# A minibinder for a bacterial response regulatory domain

The target was a bacterial response regulatory domain-containing protein.

Target sequence: MNTQRKTKKTKILIVDDDFDYLLQQKLILEAEGHEVITAENESQAKEIINTQDFDLAIVDLMMEDMDSGFILSYEIKKKHPLTPVIIVTAVKSQTGFSFESITQEEKKWIKADLILAKPVRAEQILKEIQKLQAA

Starting binder sequence: STPSERLIAELERLLAEGERKLERIPGLKEEKLQSDKNDLRSIVAYRKSQVKAMTQEEAEEIAPLYVLIIKAIIKAMYLEVRDAAAEAAAQ

Predicted structure:
């Protein structure tokens, strides 16, 4: 690993109801030197949001409800207004829906900083961490 | 009906539902209510225009995502507007 490509240690909240996915992402991000807090559901996530600080949140879009990730993004920004939020979703489109198709008007209400389609590779997450920390 | 027609109808149904939810928020000033409804109409109009430009196969594939985006926007708008109105009332 090249020291020029290393990011600073970041405390990362990951919320997803897929335990195997949580464990996989936790192991990958910890191997890169980050601290990871996991939550398997909205209730656990809200407890962490209300009692702890973190530098980044990665939130699954669809957990208990189809819009759980958007609700949590709103809650995170309310309590931690400067903490970046990445939403990840299993919803994909062969027609090319991406973050670029979300309009500036829509972004006023979708409180995520970035939306990524699963599967999300560790390199992409690390790249986005670097970009969010440099801003 | 075609996949595009079904998706457009669903987006219109969601718009009407969103407008009704905003109208029920206690203490929301008329000018703010109209502004928020106009924003939602503009967002839905854009998405409807994109659906009209798609093939039927594309519309069928994208429908769950478009519906989810509009539902999320309506919910976020409702929560933010409700919380702001409640804070104003507590002053």
């Amino acid at each position: 690993m090249n020291t020029q490509r290393k990011t600073k240690k970041t405390k990362i909240l990951i919320v997803d109801d897929d335990f195997d996915y949580l464990l996989q992402q936790k192991l990958i991000l910890e191997a890169e030197g980050h601290e990871v807090i996991t939550a398997e559901n909205e209730s656990q996530a809200k407890e962490i949001i209300n009692t702890q600080d973190f530098d980044l949140a990665i939130v699954d879009l669809m957990m208990e409800d189809m819009d759980s990730g958007f609700i949590l993004s709103y809650e995170i920004k309310k309590k931690h207004p400067l903490t970046p939020v990445i939403i990840v979703t299993a919803v994909k489109s062969q027609t090319g829906f991406s973050f670029e198709s979300i309009t500036q008007e829509e972004k006023k209400w979708i409180k995520a900083d970035l939306i990524l389609a699963k599967p999300v590779r560790a390199e992409q997450i690390l790249k986005e961490i670097q970009k969010l920390q440099a801003a | 009906s075609t996949p595009s027609e079904r998706l457009i109808a669903e987006l219109e149904r969601l718009l009407a539902e969103g407008e009704r939810k905003l109208e029920r928020i206690p203490g929301l000033k008329e000018e703010k209510l109209q502004s928020d409804k106009n924003d939602l109409r503009s967002i839905v109009a854009y998405r409807k225009s994109q659906v009209k430009a798609m093939t039927q196969e594309e519309a069928e594939e994208i429908a769950p995502l478009y519906v989810l985006i509009i539902k999320a926007i309506i919910k976020a708008m409702y929560l933010e507007v409700r919380d702001a109105a409640a804070e104003a009332a507590a002053q």

Every structure and binding effect described here was inferred by computation, and none was measured.

## The two contacting helices

Swapping binder isoleucine 69 to threonine made predicted binding no different. On helix 3, Ile69 had rested against target Ile110, while the smaller, more polar threonine only grazed Ile110 and Phe70. Binder Ala76 picked up target Tyr74, perhaps compensating. The starting design remained the running best.

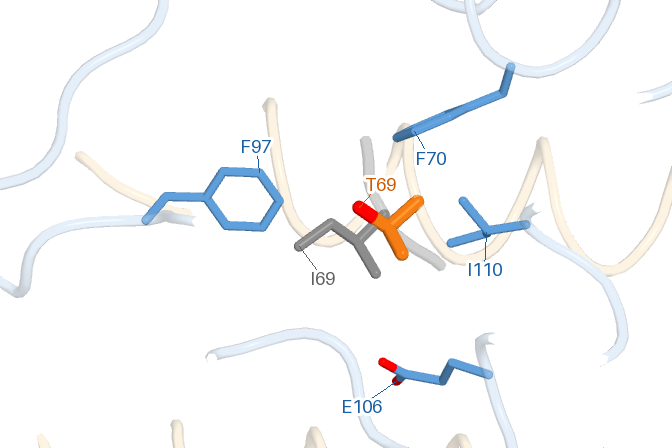
Isoleucine 69 to threonine near target Phe70 and Ile110, with the old side chain gray, the new one orange and target residues blue. Throughout, dashed lines are the polar contacts of just the one model drawn; some don't hold up in repeat predictions, and the text doesn't count them.

All told, the isoleucine 73 to lysine variant was predicted to bind far more weakly. Ile73, also on helix 3, had nestled against target Glu106, Trp109 and Ile110. With lysine, the binder could not be placed reliably. Burying a charge against that largely nonpolar patch was probably costly, and isoleucine stayed.

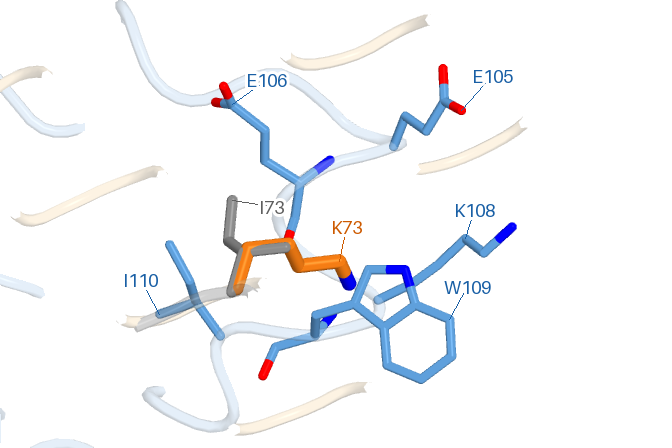
Isoleucine 73 to lysine, laid onto the earlier design's pose, beside target Glu106, Trp109 and Ile110.

Our calculations indicated that arginine 47 to valine strongly disfavored complex formation. From helix 2, Arg47 had made a salt bridge with target Glu106 and a hydrogen bond to the backbone of target Ser101. Short, nonpolar valine could supply neither. The design had no dependable docking arrangement and was dropped.

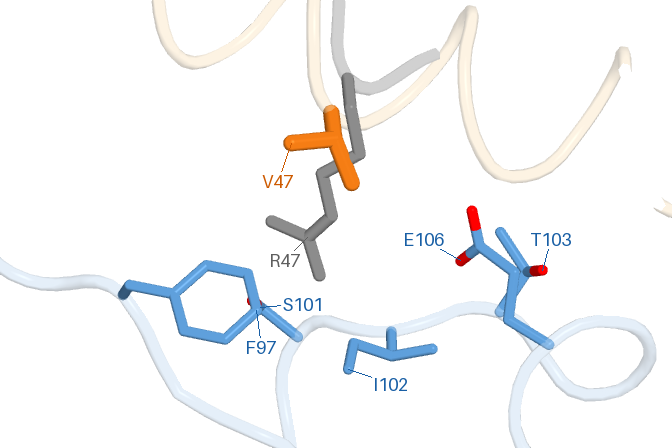
Arginine 47 to valine, with target Ser101, Thr103 and Glu106.

For leucine 79 to methionine, the model returned essentially unaltered binding. Both side chains leaned on target Tyr74 from helix 3, suggesting that either hydrophobic shape could cover the ring. Leucine was retained.

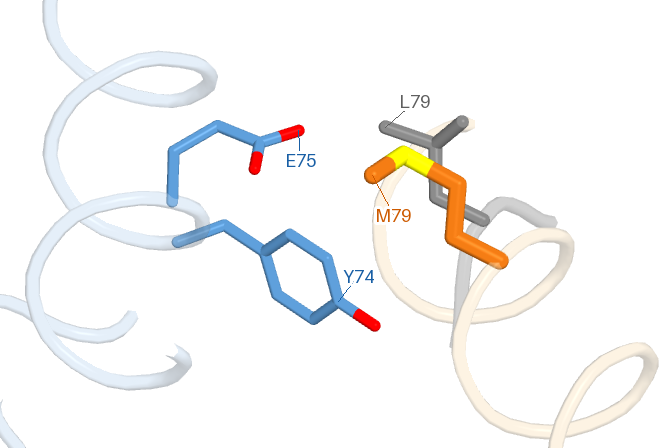
Leucine 79 to methionine beside target Tyr74 and Glu75.

The short version for arginine 47 to methionine was likely much worse binding. Methionine offered more reach than valine, yet again no reliable complex emerged. Together, the two swaps suggested that target Ser101 and Glu106 called for arginine's charged, hydrogen-bonding tip. Arg47 stayed.

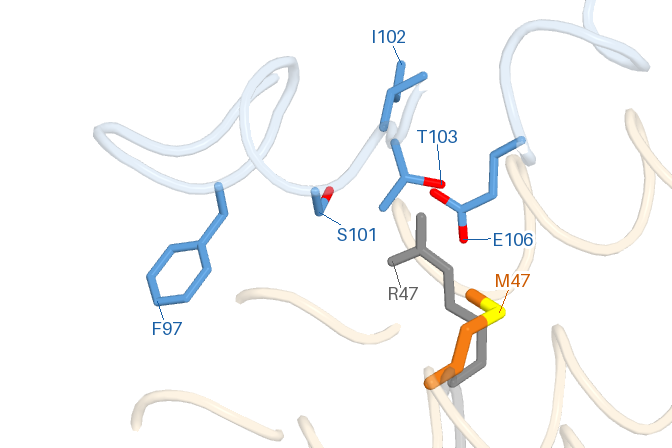
Arginine 47 to methionine, with target Ser101, Ile102 and Glu106.

## Toward the ends of helix 3

Given glutamate 61 to leucine, the design was expected to roughly equal the running best. Glu61 had lain against Gln94 in a target loop, and leucine only brushed Gln94 and Thr95. These polar neighbours probably offered a greasy side chain little, and the swap was not kept.

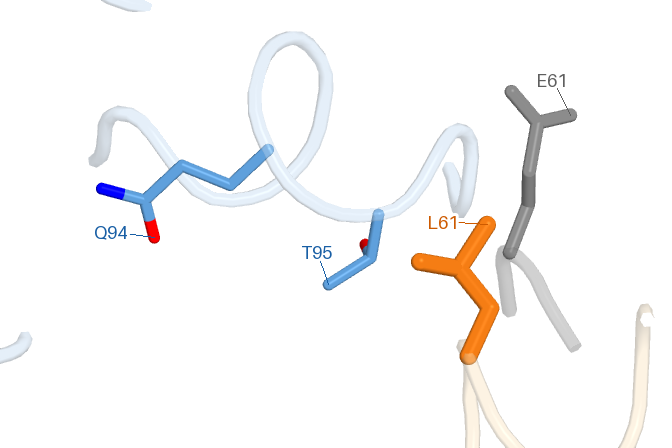
Glutamate 61 to leucine near target Gln94 and Thr95.

Changing glutamate 58 to glutamine made no real difference to computed binding. Its contact with target Thr95 became faint. Elsewhere, binder Ile69 and Lys75 gained packing against target Ile102 and Asp67, respectively, while binder Leu68 lost target Met62. The charge at position 58 seemed dispensable, but the running best stood.

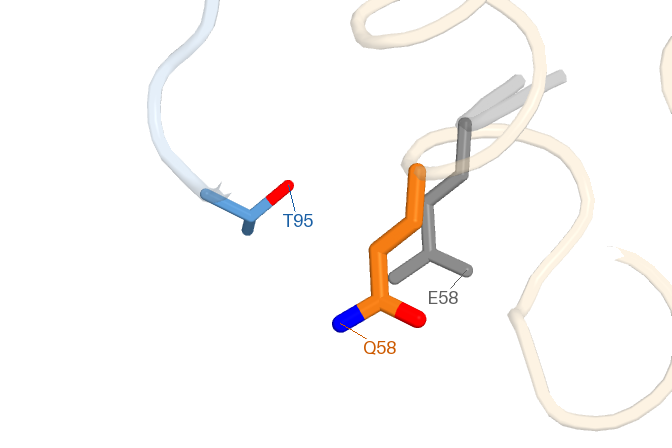
Glutamate 58 to glutamine beside target Thr95.

All told, the glutamate 80 to leucine variant was modelled to bind about as well as the running best. Leucine preserved the packing against target Trp109 but gave up the salt bridge to target Lys111, and binder Leu68 again left target Met62. Nonpolar contact may have offset the missing charge pair. Glutamate remained.

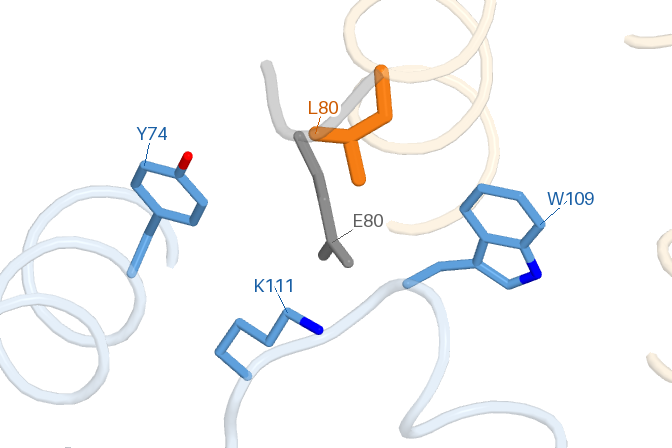
Glutamate 80 to leucine, with target Tyr74, Trp109 and Lys111.

Our calculations indicated that isoleucine 62 to alanine favored complex formation. Alanine still touched target Phe97, as isoleucine had. Binder Ser42 lost its hydrogen bond to target Glu105, and binder Leu68 lost target Met62, so the contacts did not explain the gain. Perhaps the smaller side chain eased crowding against the loop. This design became the running best.

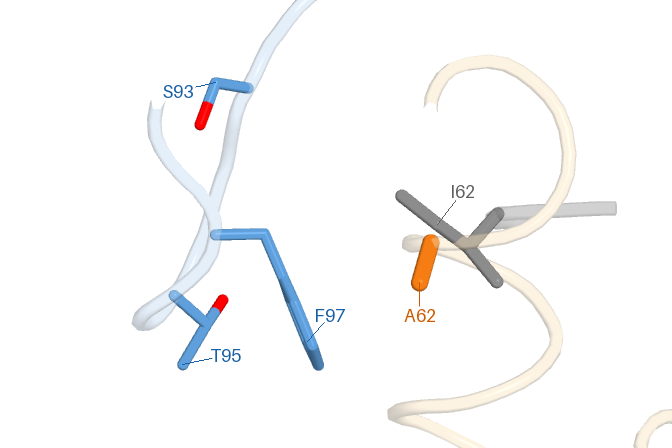
Isoleucine 62 to alanine near target Ser93, Thr95 and Phe97.

## Along the face of helix 3

For lysine 75 to tryptophan, the model returned improved binding. Lys75 had lain against target Asp67 and Ile71, forming a salt bridge with the aspartate. Tryptophan kept both neighbours, hydrogen-bonded to Asp67 and also reached target Phe70, while binder Ile69 gained target Ile102. The indole plausibly suited this mixed patch by pairing a broad nonpolar face with a hydrogen-bond donor. Trp75 was carried forward with Ala62.

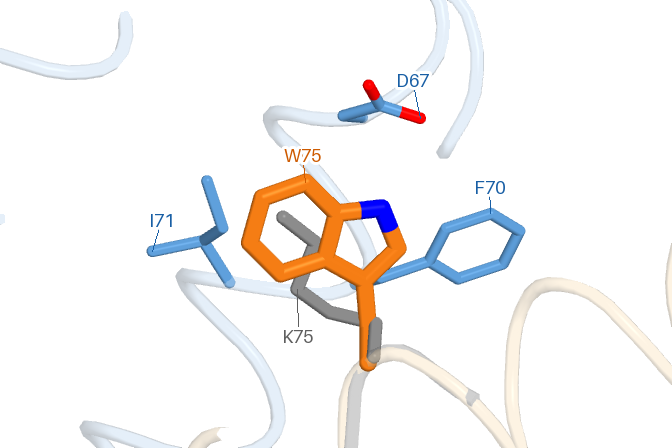
Lysine 75 to tryptophan, with target Asp67, Phe70 and Ile71.

In short, isoleucine 69 to phenylalanine likely worsened binding. Where Ile69 had touched target Ile102, the ring also met Phe99, Glu106 and Ile110. However, neighbouring binder Leu68 traded target Thr89 and Val91 for Met62. The added bulk may have disturbed the surrounding fit despite its wider reach, and isoleucine stayed.

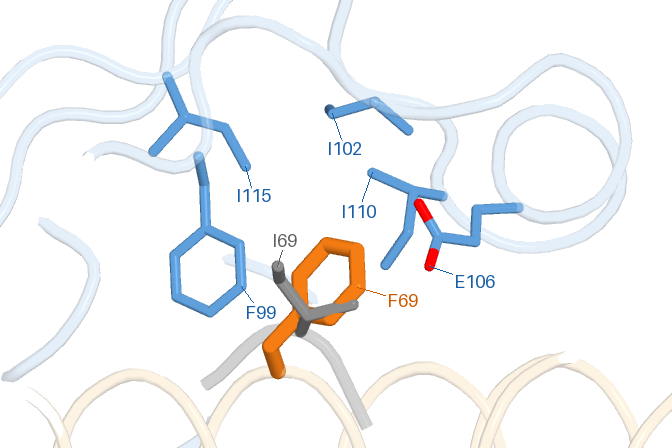
Isoleucine 69 to phenylalanine among target Phe99, Ile102, Glu106 and Ile110.

Given leucine 79 to serine, the design was expected to fall short of the running best. Leu79 had covered target Ile71 and Tyr74, with a backbone hydrogen bond to the tyrosine. Serine made no lasting contact with the target. Since methionine had been tolerated earlier, the position seemed to need a sizeable hydrophobic side chain. Leucine was kept.

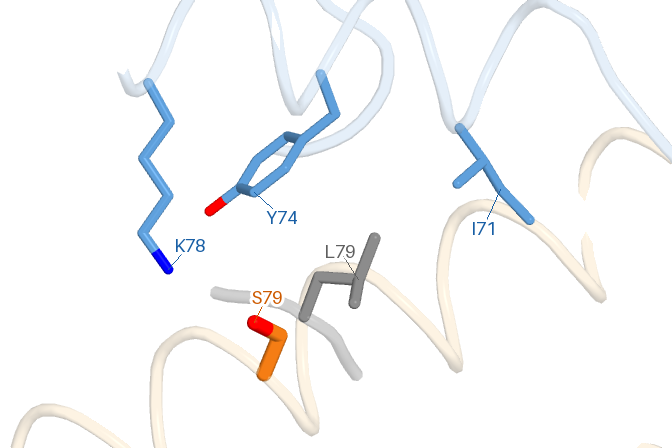
Leucine 79 to serine near target Ile71, Tyr74 and Lys78.

Glutamate 80 to leucine, now alongside Ala62 and Trp75, made predicted binding far weaker. As before, leucine held on to target Trp109 and lost the salt bridge to Lys111. This time, binder Ala62 also lost target Phe97, and binder Leu65 lost target Ser98 and Phe99. The bridge may have mattered more to the seating of the helix in this background, so a once-neutral swap became costly. Glu80 stayed.

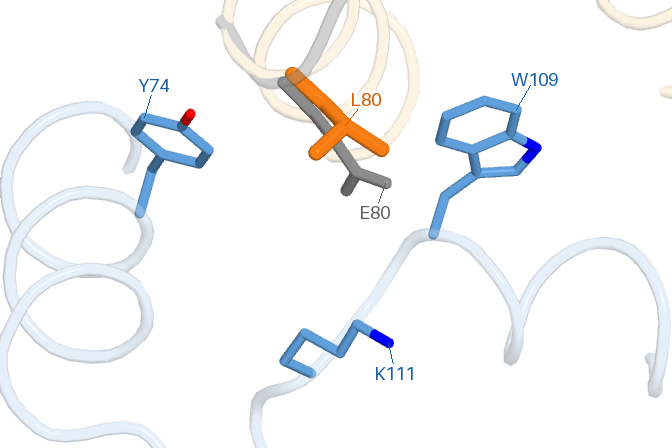
Glutamate 80 to leucine beside target Tyr74, Trp109 and Lys111.

All told, the proline 64 to serine variant was predicted to bind no differently. Both residues touched target Val91, although with serine, binder Leu65 slipped away from target Ser98 and Phe99. Neither the proline ring nor those loop contacts appeared essential, and the running best was unchanged.

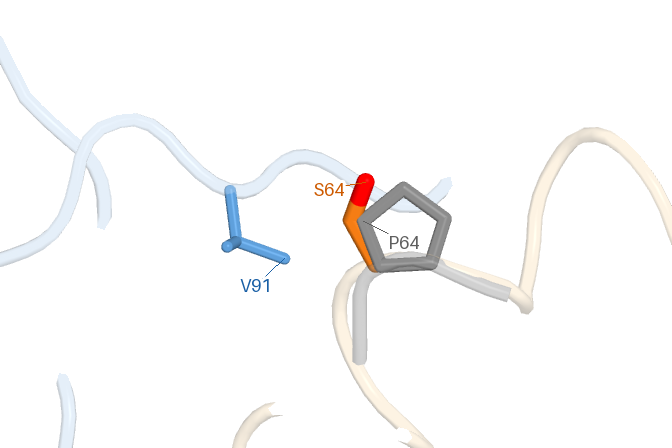
Proline 64 to serine next to target Val91.

Our calculations indicated that alanine 76 to glycine favored formation of the complex. Alanine's methyl group had pressed against target Trp109 and Lys111, which glycine scarcely reached, and binder Glu61 regained target Gln94. Glycine usually destabilizes a helix, but removing the methyl may have relieved a tight spot, though the contacts alone did not settle this. Gly76 joined the running best.

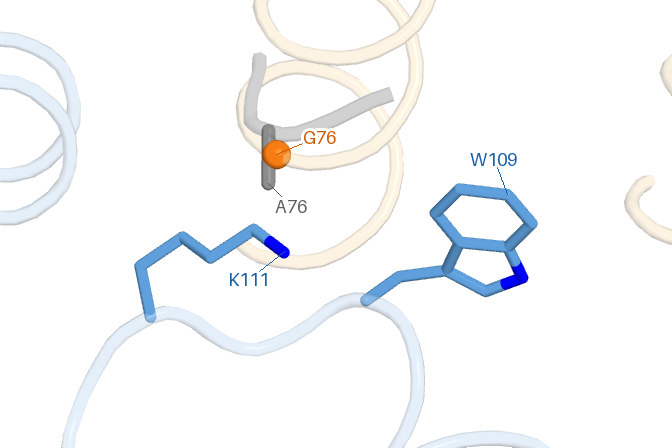
Alanine 76 to glycine, with target Trp109 and Lys111.

For leucine 68 to alanine, the model returned impaired binding. Leu68 had reached target Leu61, Thr89 and Val91, whereas alanine merely skimmed Leu61 and Phe70. Binder Leu65 picked up target Val91, but the largely hydrophobic patch was probably left underfilled. The swap was discarded.

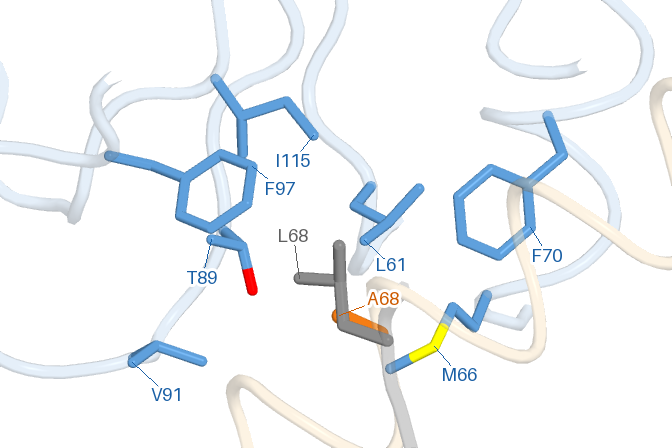
Leucine 68 to alanine among target Leu61, Phe70, Thr89 and Val91.

## Helix 2 and the acidic patch

The short version for isoleucine 43 to threonine was likely no change in binding. Ile43 had lain across target Glu105 and Glu106, and threonine kept only Glu106. Binder Asp39 gained a salt bridge with target Lys108, and binder Ala72 met target Ile110, possibly balancing the loss. Isoleucine remained.

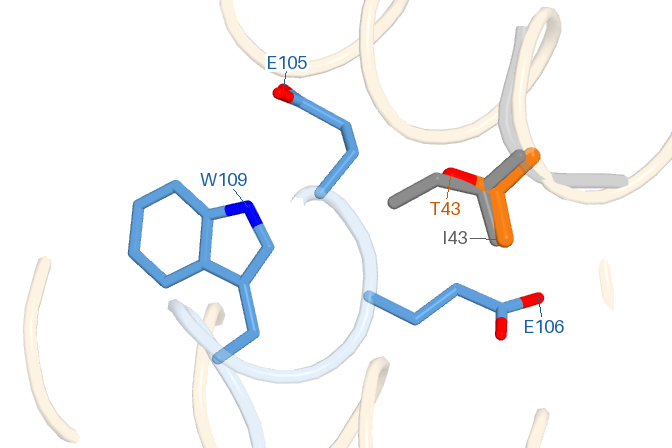
Isoleucine 43 to threonine near target Glu105, Glu106 and Trp109.

## The whole interface

The best design of the series combined isoleucine 62 to alanine, lysine 75 to tryptophan and alanine 76 to glycine. It was predicted to bind far better than the start, with a confidently modelled interface.

Final binder sequence: STPSERLIAELERLLAEGERKLERIPGLKEEKLQSDKNDLRSIVAYRKSQVKAMTQEEAEEAAPLYVLIIKAIIWGMYLEVRDAAAEAAAQ

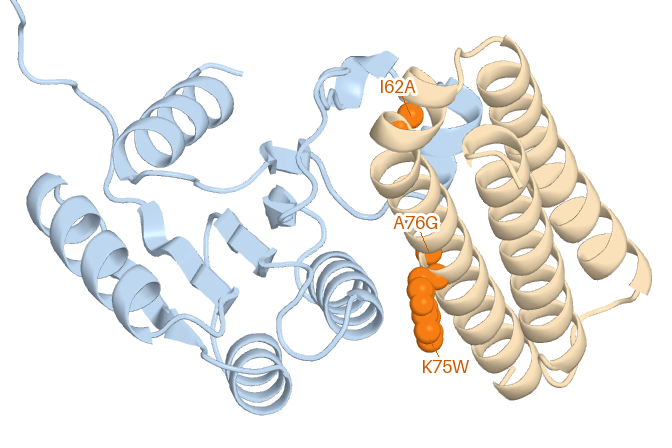
The final complex, with the target pale blue, the binder pale orange and the side chains that differ from the start as orange spheres.

So what did this target want from a binder? The predictions strongly favored keeping Arg47, with its charged tip at target Ser101 and Glu106, and nonpolar Ile73 against target Trp109 and Ile110. They favored substantial hydrophobic side chains at binder position 68, facing target Leu61, Thr89 and Val91, and at position 79, over target Tyr74. They also preferred tryptophan at position 75, spanning target Asp67, Phe70 and Ile71. Once Ala62 and Trp75 were present, they strongly favored keeping Glu80 opposite target Lys111.

Elsewhere the predictions favored less bulk, with alanine at binder position 62 and glycine at 76, and were indifferent to the swaps tried at 43, 58, 61 and 64. They argued against nonpolar replacements at 47, a positive charge at 73, a large ring at 69, and short side chains at 68 or 79.